Side-chain replacements in a minibinder against a DUF1330 protein

The target is a DUF1330 domain-containing protein from Rhodobacterales.

Target sequence: MREYSHVYEKPLTTAAIVATLFGEAAFAEATYLVATISVTECDAYMADYSSVAVPAILSDDSEILVGDTKPMIVEGTYNHNRTVVVKFPSEEAAVGFYGSPEYQVVIPFRHVATNVDTSVLLLAAQLVPPSE

Starting binder sequence: MSKLHKKVRKFVKLLIFLNKMIVRNPDRILKYVKEKKLTLKELYTIYDVSKETLEEYKEIAKKEGETEEDKKLIEELEENIKGLKKVIELVESN

Co-folded model of the target and the binder:
Amino acid sequence: MREYSHVYEKPLTTAAIVATLFGEAAFAEATYLVATISVTECDAYMADYSSVAVPAILSDDSEILVGDTKPMIVEGTYNHNRTVVVKFPSEEAAVGFYGSPEYQVVIPFRHVATNVDTSVLLLAAQLVPPSE
Amino acid sequence: MSKLHKKVRKFVKLLIFLNKMIVRNPDRILKYVKEKKLTLKELYTIYDVSKETLEEYKEIAKKEGETEEDKKLIEELEENIKGLKKVIELVESN
Repeated sequence: MREYSHVYEKPLTTAAIVATLFGEAAFAEATYLVATISVTECDAYMADYSSVAVPAILSDDSEILVGDTKPMIVEGTYNHNRTVVVKFPSEEAAVGFYGSPEYQVVIPFRHVATNVDTSVLLLAAQLVPPSE
Repeated sequence: MSKLHKKVRKFVKLLIFLNKMIVRNPDRILKYVKEKKLTLKELYTIYDVSKETLEEYKEIAKKEGETEEDKKLIEELEENIKGLKKVIELVESN
């Protein structure tokens, strides 16, 4: 059975327009997408997800700061094999990218190649020094 | 070419690549669905987004003057969408 598409209420042009109209007027502080990913099918992750997702990320005003497949564990336990940090110019830009049709269509292919229960994607705010 | 035209073109290229990956690997897609790592809903979402983006791109290209690259991308995405539908039907029949 075909589920009625969410596209009735959230057309692709609307998402693109929102990013254009509001991204530049948003908050001044950078926002970081931090991902700790448990890749279970490396070939599929690279072929089906990364090949599409990386160009999508790089086509915006974002910066991939970290893409580490074997980070050095200094203390504690870390059961992830991919550590990613992407800098966005604002929280609105980061949320807009994650919710964009461009990213949403590739998410299933990240999920097929990873352990979804142990993988985390989060947004963290730029540290703002105390006012003086 | 406008910022919107450039942005939608990039998305069309992404969708072409994604659709080709699916169309060229139907056995792998079927395996993912059988293993419950991918769902029919997700495949239909890609199909619906591809169709909507194609129509948006056609409108933009028509409005701003359709280029040779626009024509090639439109034809290629149309072909890939048809192929994606066949893969969805394969999955539905298995």

The structures here are computed, so read every effect on binding as a prediction rather than a measurement.

Problem: Binder R28, in helix 2, forms a salt bridge with target D48. What does R28L do?

Solution: Predicted affinity falls sharply, and the mutant cannot be placed reliably on the target. Leucine probably leaves the acidic D48 without a charged partner.

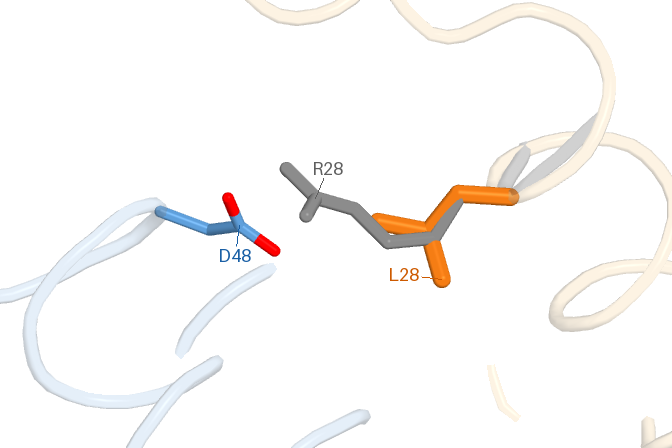
R28L is shown beside target D48, with the old side chain gray, the new one orange and the target blue. Only one of the repeated predictions is pictured each time, with dashes for its possible hydrogen bonds; some don't hold up in repeat predictions, and the text doesn't count them.

Problem: Binder V8, in helix 1, has no steady contact with the target. How does V8I fare?

Solution: It ranks about level with the parent, the best design so far, and is not kept. Isoleucine makes no lasting contact either.

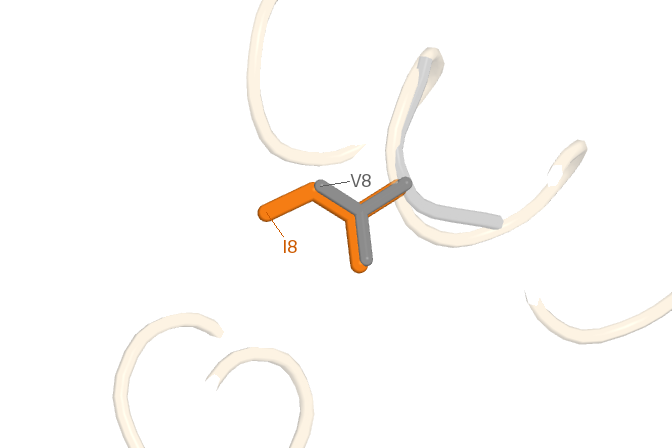
V8I is shown with no target residue near enough to draw.

Problem: Binder F11, in helix 1, rests against target P101 and E102. What follows from F11E?

Solution: The mutant ranks worse, and its docking becomes uncertain. Glutamate likely gives up the ring's packing against proline and may repel E102.

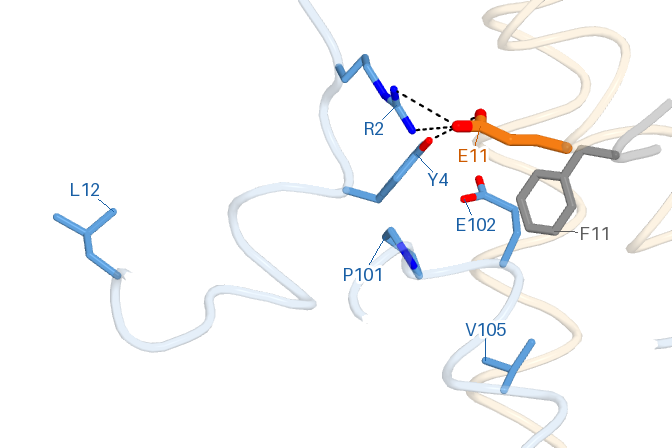
F11E appears with target residues including P101, E102 and V105.

Problem: Binder M21, in helix 1, touches target D48 and F109. What happens with M21F?

Solution: Predicted affinity falls, and no dependable binding arrangement emerges. A rigid ring may fit poorly where a flexible chain lay beside the aspartate.

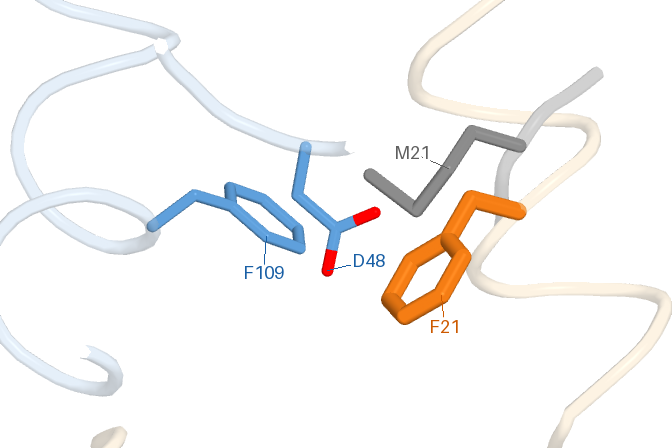
M21F is drawn with target D48 and F109.

Problem: Binder Y44 and T53, in helix 3, lack stable target contacts. What do Y44W and T53I do together?

Solution: Predicted affinity is essentially unchanged, and the parent stays. Neither new side chain engages the target, so the added hydrophobic bulk apparently goes unused.

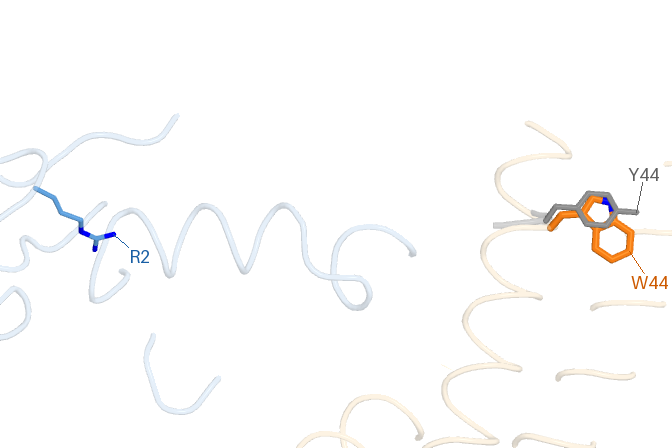
Y44W is shown with target R2.

Problem: Binder I46, in helix 3, lies against target V105 and F109. How does I46F rank?

Solution: It ranks far worse, with no trustworthy placement on the target. Both side chains are hydrophobic, so the larger ring probably crowds a closely fitted spot.

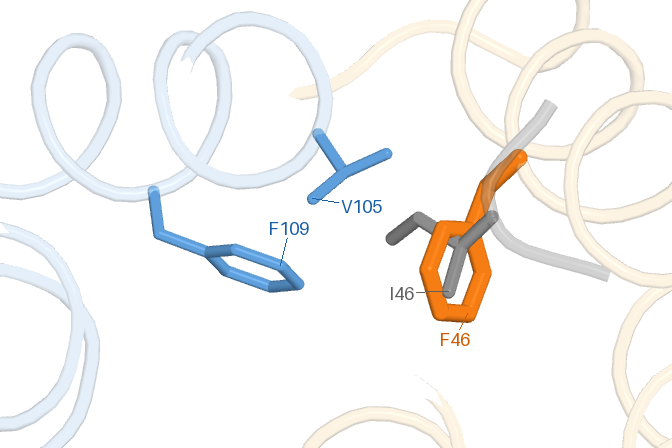
I46F appears with target V105 and F109.

Problem: In binder helix 1, H5 has no steady target contact, while M21 touches target D48 and F109. What comes of H5R with M21K?

Solution: Predicted affinity rises, and this mutant becomes the parent. K21 keeps both contacts and adds a salt bridge to D48, while R5 finds no partner. The binder shifts: its F11 and L15 reach target V105, and its K37 hydrogen-bonds to the backbone of target V112. Binder R28 loses its bridge to D48, and binder F17 and L38 leave target S51 and F109, respectively. Lysine's flexible stem and charged tip plausibly explain the gain, but neither replacement is tested alone.

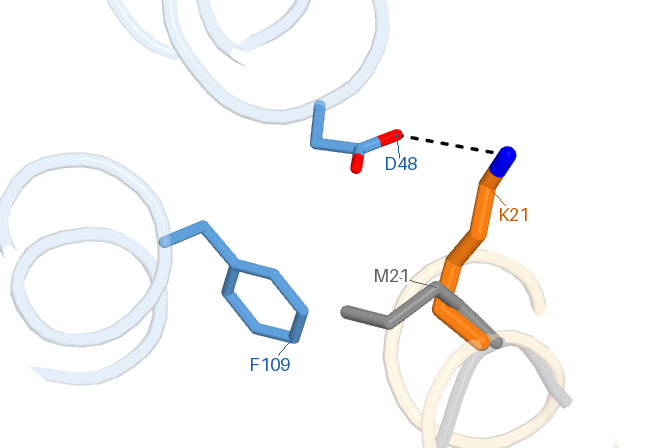
M21K is shown with target D48 and F109, the old binder overlaid on the new pose.

Problem: Binder Y32, in helix 2, leans on target V112. What does Y32K do?

Solution: Predicted affinity falls steeply, and the binding geometry is left in doubt. A slender, charged lysine is probably a poor substitute for a broad ring against valine.

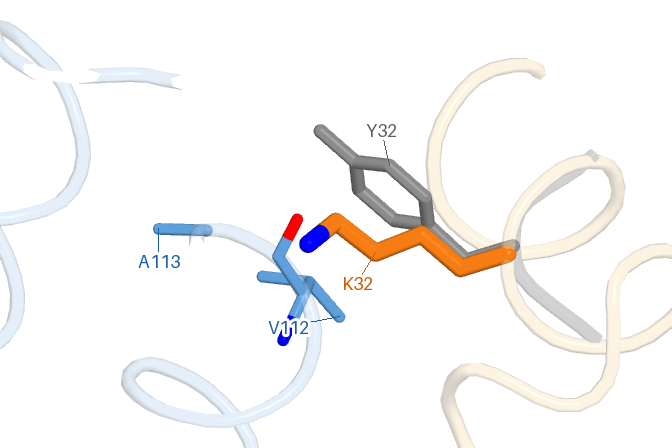
Y32K is overlaid on the parent's pose beside target V112 and A113.

Problem: In binder helix 1, L15 touches target V105, and L18 touches target V105, V106 and F109. How does L15M with L18V fare?

Solution: The pair ranks worse. M15 still meets V105, but V18 reaches only F109. Binder F11 also loses V105, and binder K37 loses a hydrogen bond to the backbone of target T114. The shorter valine may leave the hydrophobic patch underfilled, though methionine could contribute to the loss.

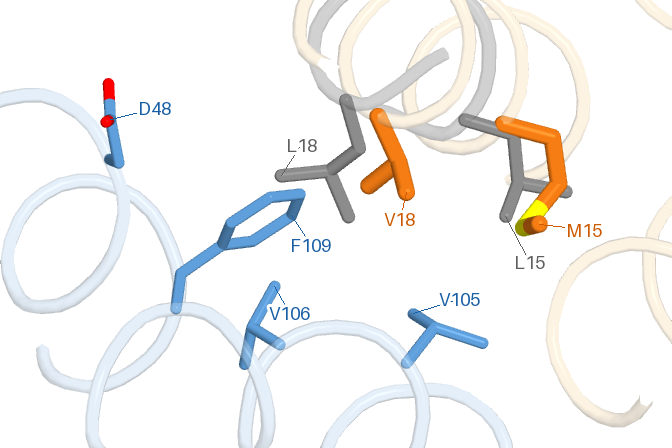
L15M and L18V appear with target D48, V105, V106 and F109.

Problem: The parent's L15 sits against target V105. What happens with L15S?

Solution: This mutant ranks far worse. Serine only grazes target E102, and the binder moves, bringing its K10, F11 and L14 against target D60, S100 and A56, respectively. F11 leaves target P101 and V105, and binder K21 stops packing against target D48. A sizeable nonpolar side chain at binder position 15 seems to hold the helix in place.

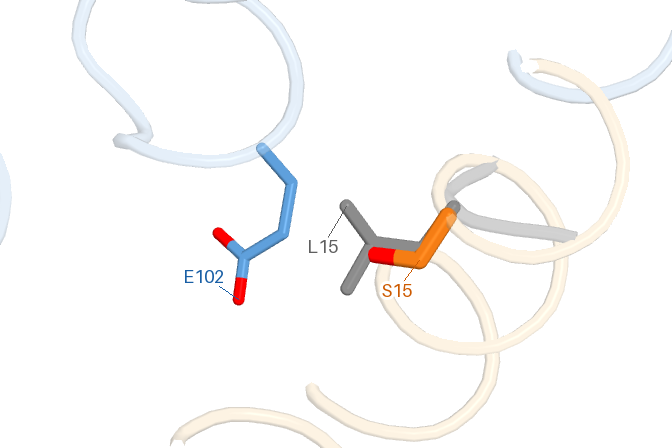
L15S is shown with target E102, the old binder overlaid on the new pose.

Problem: Binder L14, in helix 1, contacts target V52. What is the effect of L14I?

Solution: Predicted affinity rises, and the replacement is carried forward. Isoleucine still contacts V52, while binder K37 loses its hydrogen bond to the backbone of target T114. The different branching may fit valine more snugly, but the contacts alone do not explain the gain.

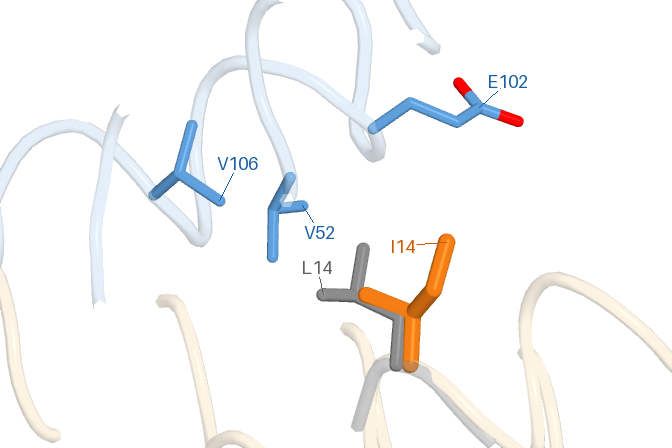
L14I is drawn with target V52, E102 and V106.

Problem: Binder N80, in helix 4, makes no lasting target contact. How does N80D rank?

Solution: It ranks better and becomes the parent. Aspartate has no steady target partner either, so the contacts offer no explanation. An effect on the binder's own fold or charge is possible.

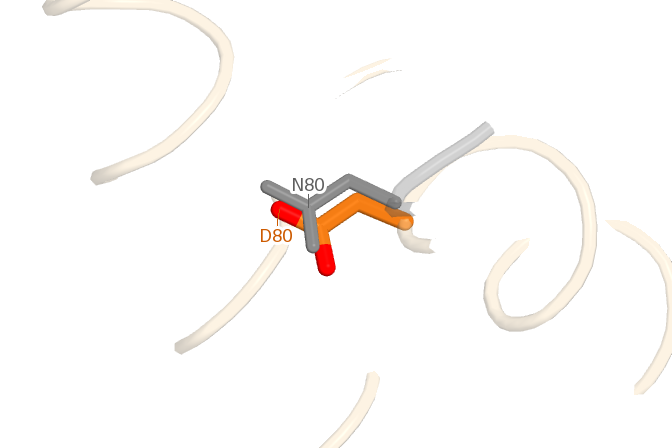
N80D is shown with no target residue close enough to include.

Problem: Binder K10, in helix 1, has no stable target contact. Binder E42, in helix 3, touches target P108 and hydrogen-bonds to target H111. What do K10V and E42S do together?

Solution: Predicted affinity falls. V10 remains unengaged, and S42 keeps P108 but loses the hydrogen bond. Serine is probably too short to reach H111, although a cost from K10V cannot be excluded.

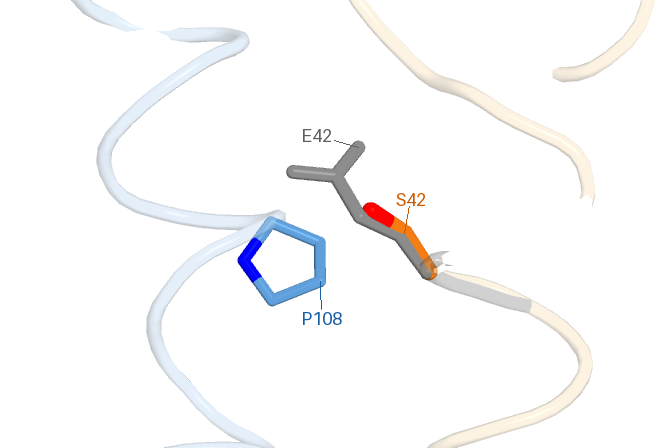
E42S appears with target P108, the old binder overlaid on the new pose.

Problem: Binder K37, in a loop, rests on target V112 and hydrogen-bonds to its backbone, while binder E42 meets target P108 and H111. What follows from K37Q with E42D?

Solution: The mutant ranks worse. Q37 merely brushes target H111, V112 and T114, and D42 retains P108 without bonding to H111. Aspartate preserves the charge, which suggests that this bond depends on reach. Either replacement, or both, could account for the decline.

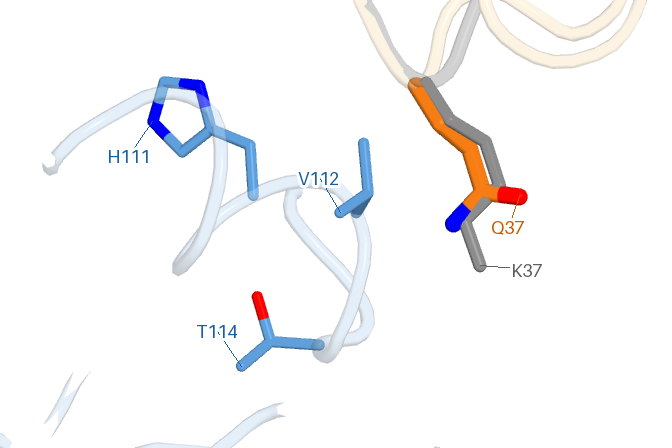
K37Q appears with target H111, V112 and T114, the old binder overlaid on the new pose.

Problem: Binder Y32 still lies against target V112. How does Y32M fare?

Solution: Predicted affinity falls, even though methionine keeps that contact. Taken with Y32K, this suggests that a nonpolar chain only partly replaces the shape of tyrosine's ring.

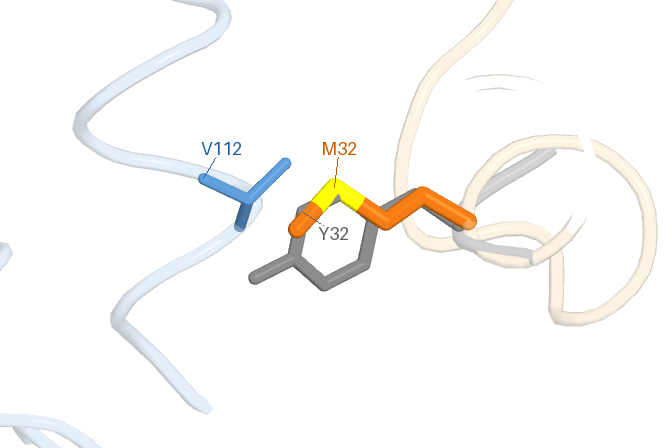
Y32M is shown beside target V112.

Problem: Binder I22, in helix 1, touches target F109. What does I22V do?

Solution: The ranking hardly moves, and the parent is retained. Valine still reaches F109, so isoleucine's extra carbon seems dispensable.

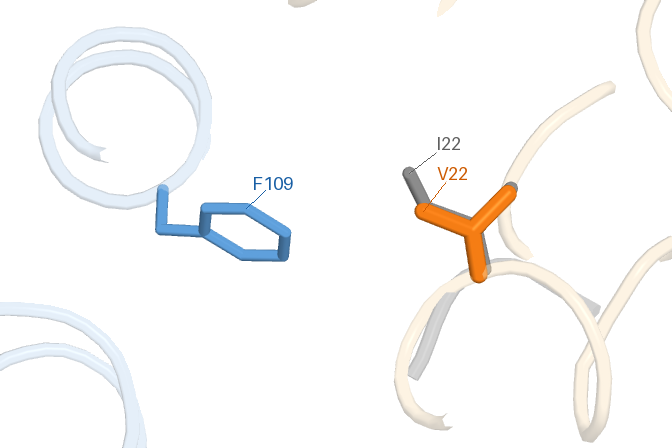
I22V is drawn with target F109.

The best design carries H5R, L14I, M21K and N80D. It ranks far better than the start, and its interface is predicted with confidence.

Final binder sequence: MSKLRKKVRKFVKILIFLNKKIVRNPDRILKYVKEKKLTLKELYTIYDVSKETLEEYKEIAKKEGETEEDKKLIEELEEDIKGLKKVIELVESN

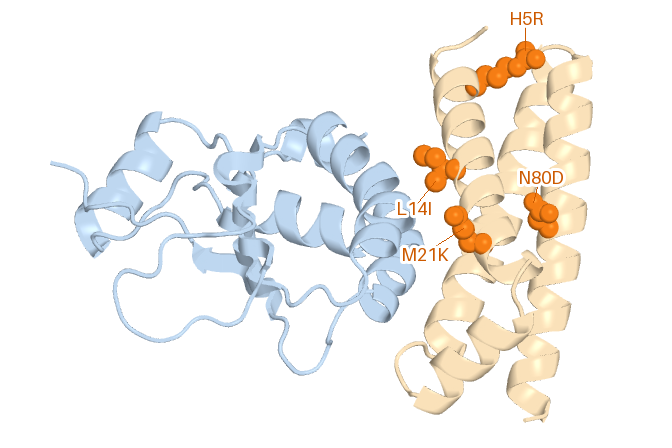
The final complex shows the target in pale blue and the binder in pale orange, with side chains changed from the start as orange spheres.

The predictions favor a binder that covers the target's helical patch of P101, V105, P108 and F109 with well-fitted nonpolar side chains. Binder F11, L15, L18, I22, L38, I46 and V49 provide this cover, and valine serves about equally at position 22. Binder I14 and F17 meet target V52, with isoleucine preferred over leucine at position 14.

Around this patch, the favored design pairs target D48 with a flexible positive side chain, binder K21. It holds target V112 with the ring of binder Y32 and the long chain of binder K37, and reaches target H111 with binder E42. Aspartate is also favored at binder position 80, for reasons the contacts do not reveal.

The predictions argue against phenylalanine at binder positions 21 and 46, a charge in place of the rings at 11 and 32, methionine at 32, and a small polar residue at 15. They also disfavor leaving target D48 without a positive partner. Shorter side chains at binder positions 18, 37 and 42 look costly too, though that evidence comes only from paired replacements.